# Shaping a minibinder against an NTF2-family protein

The target is a nuclear transport factor 2 family protein from Hymenobacteraceae, and the binder is a helical protein of 69 residues.

Target sequence: MRHFLLFLTLAVLSFTASAQTKKAAPASQDAKAVEAAVVKFFDGMRQSDSTLSKSVLAPGARLQSVAMGKDGVVQLRETPMQKFIEMVGQKHEKMLDEGIWNVQVHLDGDFATLWCDYALYVGDTFSHCGVDAFQLYRSQDGWKIFSITDTRRKEGCDMKAAQASKAKK

Starting binder: MTKEEELKKLLFYYIFIEVFIVDNMSKEELKKTIKEFEKSIDNFDTDDPELKEDIEWLKKEFEIELKNK

The two are predicted to dock like this:
């Protein structure tokens, strides 16, 4: 019976909060977010949901195609993105199924590119294959696509990969 | 449905063909499609600048597609 004051050796708990520099998420997380934006664009096409596809587009996003005709002349063509998105939202008898593989993402801060192989099926009918090239930027609302350019061909396609890329029923 | 609504639906049908279907068409199928398109739009007279722009875009793109066949 008698309280002696404990010598509180105040170990100063140095809260070394690891103030890791608030660098952006690891590159793999950014690459996944970029790919998710592109996948969401194609999910909107499959679902006939123009709002979903538009949700990952920057204002003024461009949709272009590079293709060679039978005369050997290479042409750059543009589809007005607004018309494309309006058409996606129309009722279609057959699903617009664009599948991708061999995805490569490159990042420089708030800018990204995504390069992939693709095949388009309209319902179960193979339409064409090629390469998709995307340019994206990091907005306040996530990654947004501001450019889509494709190539188109019916020959030289990896038909096994194309078939495997189709949406599951 | 108004004539403008009919024309807009017609143009969306041909935009869909140009964007998604034309790659599976033969040259002869495409020639027939272009003739049907041109005949169909002759039934309409519009001052809507957006619809006029769509018509001219389709004419241009179909001509390019036919050359590529």
């Amino acid at each position: 019976m008698r309280h002696f004051l404990l010598f509180l050796t105040l170990a100063v708990l140095s809260f070394t909060a690891s103030a890791q520099t608030k660098k952006a998420a690891p590159a793999s997380q950014d690459a996944k977010a970029v790919e998710a934006a592109v996948v969401k664009f194609f999910d909107g096409m499959r679902q006939s949901d123009s709002t979903l596809s538009k949700s990952v587009l920057a204002p003024g996003a461009r949709l272009q195609s590079v293709a060679m005709g039978k005369d050997g002349v290479v042409q750059l063509r543009e589809t007005p993105m607004q018309k494309f998105i309006e058409m996606v939202g129309q009722k279609h008898e057959k699903m617009l199924d664009e599948g991708i593989w061999n995805v490569q993402v490159h990042l420089d801060g708030d800018f990204a590119t995504l390069w992939c192989d693709y095949a388009l099926y309209v319902g179960d009918t193979f339409s064409h294959c090629g390469v998709d090239a995307f340019q994206l930027y990091r907005s306040q609302d996530g990654w947004k696509i501001f450019s889509i350019t494709d190539t188109r061909r019916k020959e030289g396609c990896d038909m096994k990969a194309a078939q495997a890329s189709k949406a599951k029923k | 449905m108004t004539k403008e609504e009919e024309l807009k639906k017609l143009l969306f049908y041909y935009i869909f063909i140009e964007v998604f279907i034309v790659d599976n068409m033969s040259k002869e199928e495409l020639k027939k499609t272009i003739k049907e398109f041109e005949k169909s739009i002759d039934n309409f007279d519009t001052d809507d600048p957006e619809l006029k722009e769509d018509i001219e875009w389709l004419k241009k793109e179909f001509e390019i597609e036919l050359k590529n066949k």

The site combines a hydrophobic patch (target Met45, Phe84, Met87, Leu96, Leu120 and Val122) with charged neighbours, including Arg77, Lys83 and Arg152. The binder's first helix covers the patch, while its third runs past Lys83 and Arg77. All structures and effects on binding here are computed, not measured.

## Candidate 1

Lys67→Asp leaves predicted affinity essentially unchanged. In the binder's third helix, the lysine has no stable partner and the aspartate only grazes target Lys70. Binder Asn68 loses its backbone hydrogen bond to Lys70 without apparent cost.

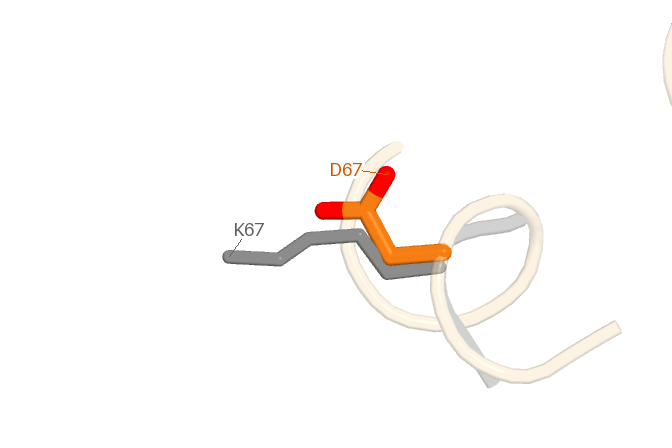
Lys67→Asp, with the old side chain gray and the new orange; target residues, otherwise blue, are too distant to draw. Each close-up shows one of several predicted models, with close polar atoms joined by dashes; the text counts only contacts that most of the models share.

## Candidate 2

Phe20→Val ranks level with the starting design. The ring nestles among target Met45, Phe84, Met87, Leu96 and Leu120, whereas valine keeps only the backbone hydrogen bond to Ser127. Binder Asn24 switches its hydrogen bond from target Phe126 to Ser127, and binder Glu50 leaves target Lys83. The contacts do not explain why these losses cost so little, and phenylalanine stays.

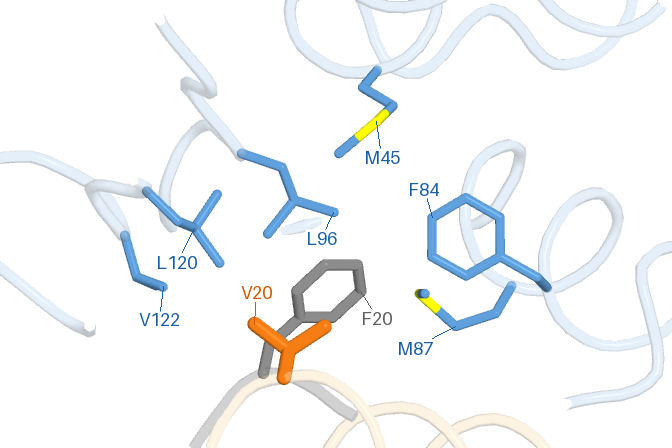
Phe20→Val beside target Met45, Phe84, Met87, Leu96, Leu120 and Val122.

## Candidate 3

Asn68→Lys is predicted to bind worse. Both residues, at the end of the third helix, touch target Gly69 and form a backbone hydrogen bond with Lys70. Lysine, however, brings positive charge near target Arg77, so repulsion is the likely cost.

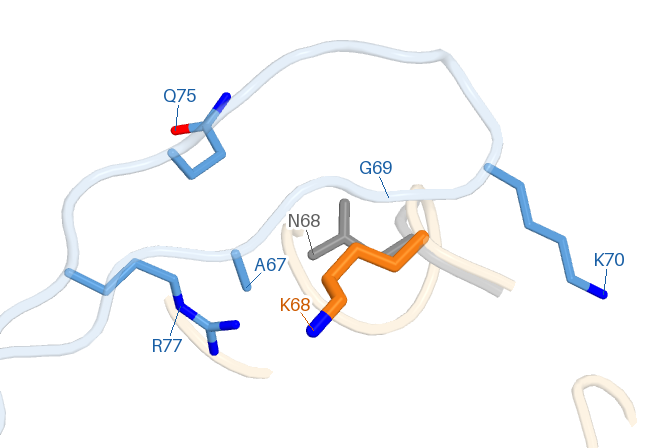
Asn68→Lys with target Ala67, Gly69, Lys70, Gln75 and Arg77.

## Candidate 4

Asn68→Pro ranks far lower, and the complex can no longer be placed reliably. Proline lacks an amide hydrogen and constrains the backbone, so it may distort the helix end that meets target Gly69 and Lys70.

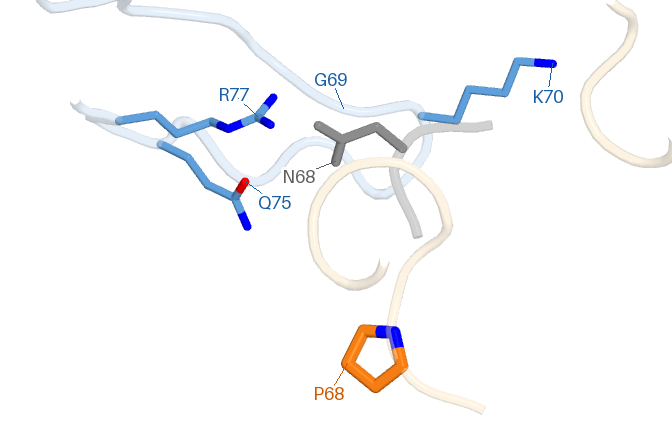
Asn68→Pro, laid onto the earlier pose, near target Gly69, Lys70, Gln75 and Arg77.

## Candidate 5

With Val19→Gln, predicted affinity is much higher. This first-helix valine rests against target Phe84 and Met87. Glutamine keeps the Phe84 contact and the backbone bond to Arg152, and adds side-chain hydrogen bonds to Thr79 and Arg152. Binder Ile15 now touches Met87. The longer, polar side chain probably satisfies partners that valine cannot. This becomes the best design so far.

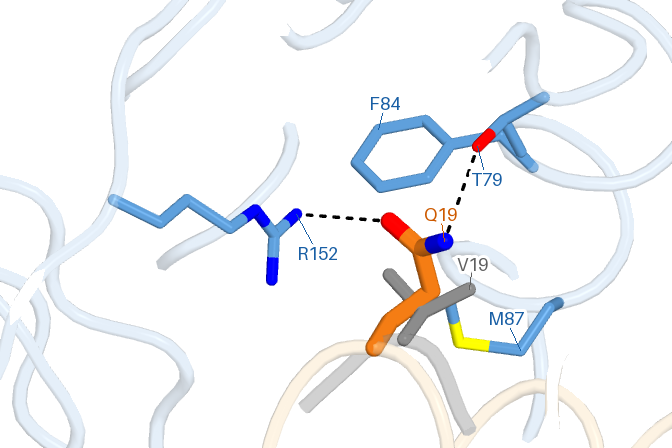
Val19→Gln among target Thr79, Phe84, Met87 and Arg152.

## Candidate 6

Phe16→Ile/Asn24→Tyr/Glu61→Asp strongly underperforms the Gln19 design in silico. The binder docks differently: residue 16 trades target Met87, His92 and Leu96 for Pro80, and residue 61 trades its Arg77 salt bridge for contact with Lys70. Tyr24 enters the hydrophobic patch, abandoning asparagine's hydrogen bonds to target Phe126 and Lys154. No single substitution can be blamed.

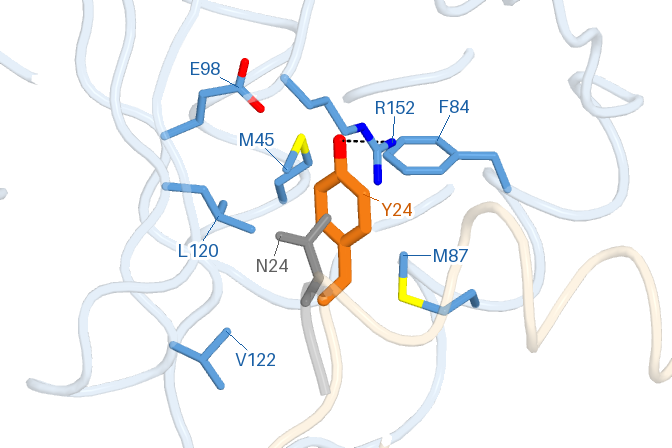
Asn24→Tyr, with the old binder laid onto the new pose, near target Met45, Phe84, Met87 and Leu120.

## Candidate 7

Asp23→Ile/Glu61→Tyr/Ile64→Tyr also ranks far worse. Binder Ile23 lies against target His128 and Lys154 but lacks aspartate's hydrogen bond to His128. Tyr61 replaces the Arg77 salt bridge with packing and a hydrogen bond to the Glu78 backbone, while Tyr64 reaches Gln75 as well as Arg77. The extra bulk may not compensate for the lost charge pairing, and the first helix also loses contacts with target His92 and Val122.

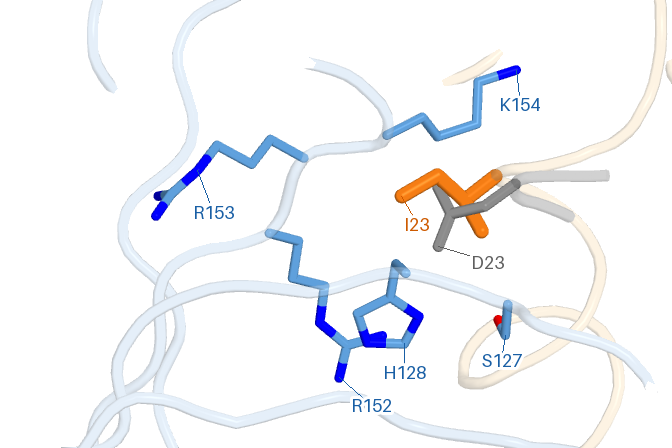
Asp23→Ile beside target Ser127, His128, Arg152, Arg153 and Lys154.

## Candidate 8

Phe12→Asp/Phe16→Asn/Asn24→Ser is predicted to bind much worse. Both first-helix rings, which together cover target Glu86, Met87, Gln90, His92 and Leu96, give way to polar residues without lasting contacts. The pose shifts, carrying binder Ser24 toward target His92 and Lys94. Stripping this hydrophobic face plausibly unseats the helix.

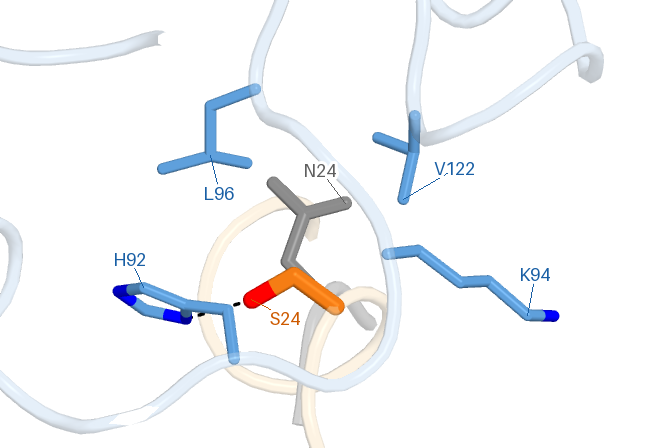
Asn24→Ser, with the old binder laid onto the new pose, near target His92, Lys94, Leu96 and Val122.

## Candidate 9

Phe12→Ile/Glu50→Lys/Glu61→Thr lowers predicted affinity. Isoleucine preserves the ring's contacts with target Glu86, Met87 and Gln90, so suspicion falls on the third helix, where salt bridges to target Lys83 and Arg77 disappear. Binder Gln19 also loses a hydrogen bond to target Arg152.

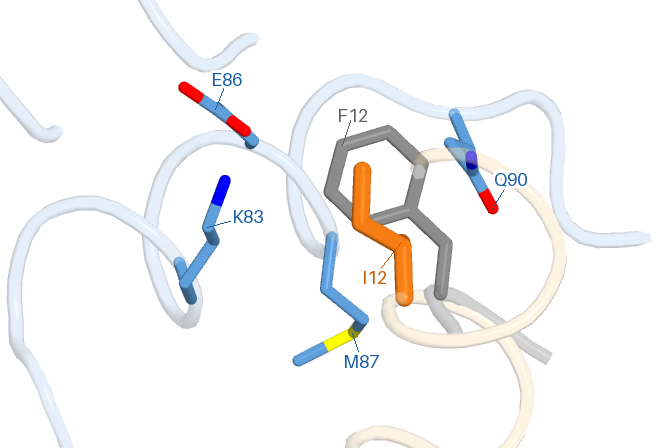
Phe12→Ile against target Lys83, Glu86, Met87 and Gln90.

## Candidate 10

Ile64→Phe outperforms the best design so far in silico. Isoleucine, on the third helix, touches only target Arg77; the ring extends that contact to Ala67 and Gln75, and binder Asn68 gains a hydrogen bond to the Lys70 backbone. A broad aromatic face probably covers this strand surface better. Phe64 is carried forward alongside Gln19.

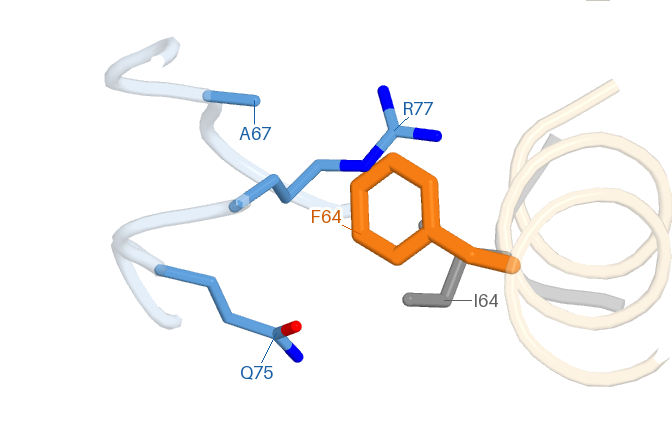
Ile64→Phe against target Ala67, Gln75 and Arg77.

## Candidate 11

Predicted affinity drops sharply with Phe16→Met. The ring sits against target Met87, His92 and Leu96, but methionine finds no consistent partner. Hydrophobicity alone seems insufficient here, and the ring's flat, rigid shape may be what holds it in place.

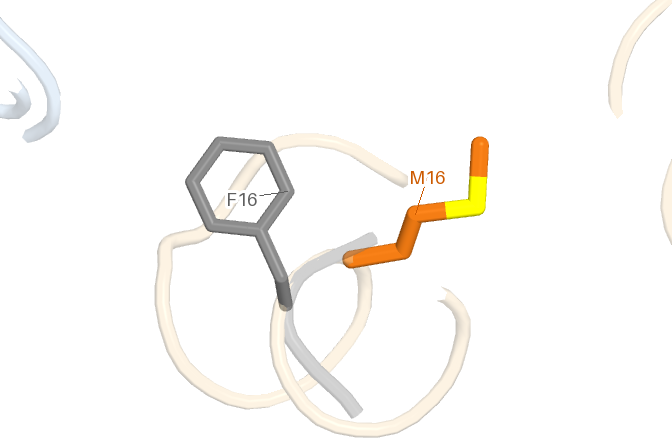
Phe16→Met, with the old binder laid onto the new pose and no target residue close enough to draw.

## Candidate 12

Glu61→Gly ranks far lower. Its salt bridge to target Arg77 vanishes, and binder Phe64 and Glu65 lose their hold on that arginine too, although Trp57 now touches it. The glutamate may position Arg77 for its neighbours, and glycine may also loosen the helix. This isolated change supports suspicion of position 61 in candidates 6, 7 and 9.

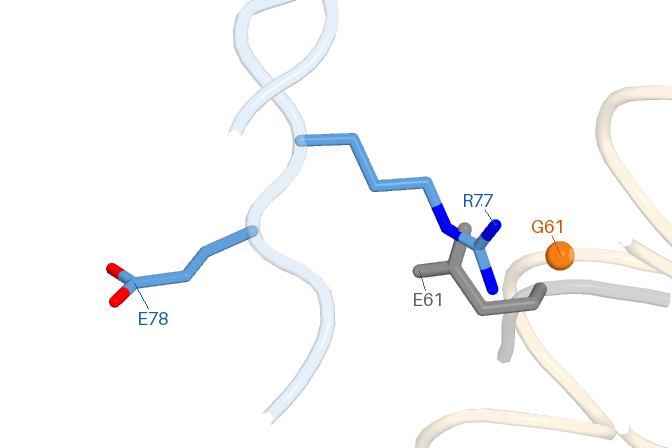
Glu61→Gly beside target Arg77 and Glu78.

## Candidate 13

Gln19→Met/Asp48→Ser/Glu50→Asp is predicted to bind far worse. Methionine contacts target Lys83, Phe84 and Met87 but forfeits the hydrogen bonds to Thr79 and Arg152. The shorter Asp50 misses Lys83, while loop residue 48 has no regular partner before or after. Binder Phe20 also loses target Met45, Leu120 and Ser127, suggesting a poorly seated first helix, though the cause is not isolated.

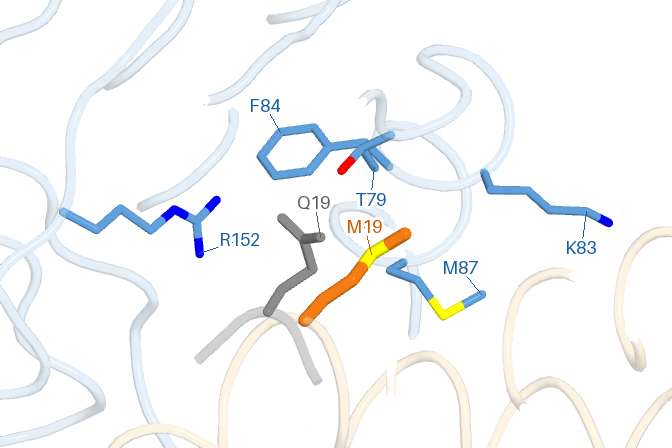
Gln19→Met among target Thr79, Lys83, Phe84, Met87 and Arg152.

## Candidate 14

Phe12→Leu/Asp23→Pro/Asp54→Thr ranks higher. Leucine retains the contacts with target Glu86, Met87 and Gln90. Proline, near the end of the first helix, leans on target His128 and Lys154, giving up aspartate's hydrogen bond to His128 and salt bridge to Arg152. Thr54 only brushes its former salt-bridge partner, Lys83.

Elsewhere, binder Lys8 pairs with target Glu86 and binder Phe16 reaches Val122, while binder Glu18 and Glu65 release Arg77. A better-seated first helix might outweigh the lost salt bridges, but the credit cannot be divided. All three substitutions join the best design so far.

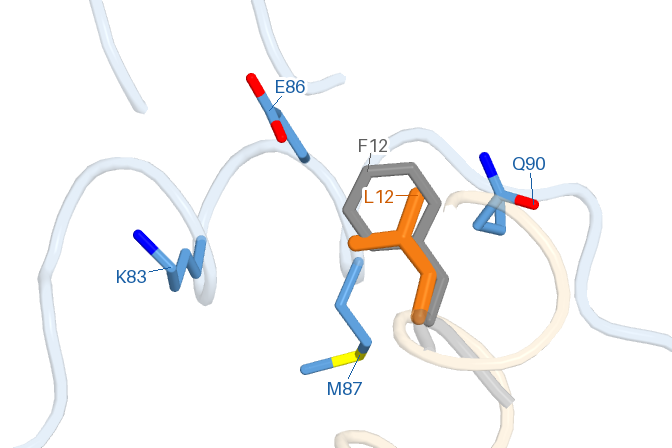
Phe12→Leu against target Lys83, Glu86, Met87 and Gln90.

## Candidate 15

Glu18→Leu/Gln19→Met/Lys67→Asp makes no clear difference to predicted affinity. Binder residue 18 stays disengaged, and Asp67 settles against target Lys70. Met19 exchanges glutamine's hydrogen bonds for packing against target Thr79 while keeping Phe84. Methionine is thus tolerated in this combination, so those bonds are not always essential. None of the three is kept.

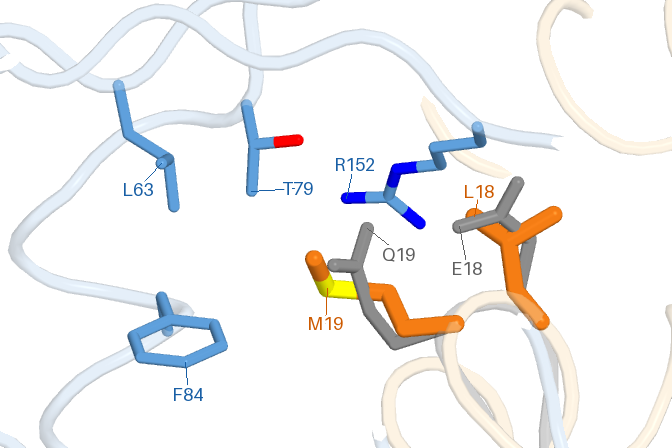
Gln19→Met and Glu18→Leu with target Leu63, Thr79, Phe84 and Arg152.

## Candidate 16

Lys67→Asp, now alone on the improved binder, again ranks about equally. Either side chain merely skims target Lys70, probably too loosely for charge to matter. Lysine stays.

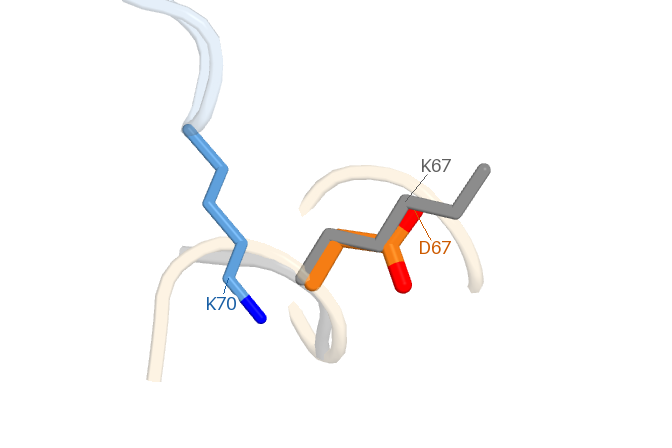
Lys67→Asp near target Lys70.

## Candidate 17

Lys60→Asn has no appreciable effect on predicted binding. Both residues sit at the margin of the third helix's interface, with only glancing contact to target Arg77. The substitution is not retained.

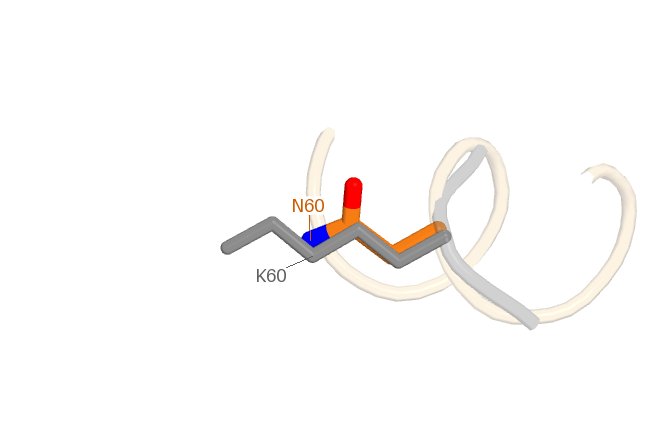
Lys60→Asn, with no target residue close enough to draw.

## What the predictions favor

The best design overall is candidate 14, carrying Phe12→Leu/Val19→Gln/Asp23→Pro/Asp54→Thr/Ile64→Phe. It is predicted to bind far better than the start, with a confidently modelled interface.

Final binder: MTKEEELKKLLLYYIFIEQFIVPNMSKEELKKTIKEFEKSIDNFDTDDPELKETIEWLKKEFEFELKNK

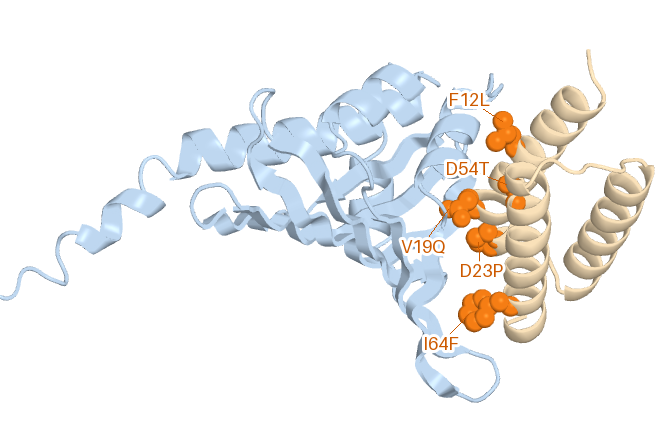
The final complex, with the target pale blue, the binder pale orange and side chains that differ from the start as orange spheres.

On the binder's first helix, the predictions favor an aromatic ring at 16 and a hydrophobic residue at 12, both against target Met87. Position 19 suits a long side chain, with glutamine's hydrogen bonds to target Thr79 and Arg152 the best-supported choice. Phe20 fills the hydrophobic patch, although valine is tolerated in the starting design. Pro23 and Asn24 meet the target around His128 and Lys154, but neither is tested alone.

On the third helix, the predictions favor glutamate at 61 and phenylalanine at 64, both engaging target Arg77, with Trp57 lying against target Thr79 and Pro80. Positions 60 and 67 appear permissive. The changes to avoid are removing the ring at 16, replacing Glu61, and putting lysine or proline at 68.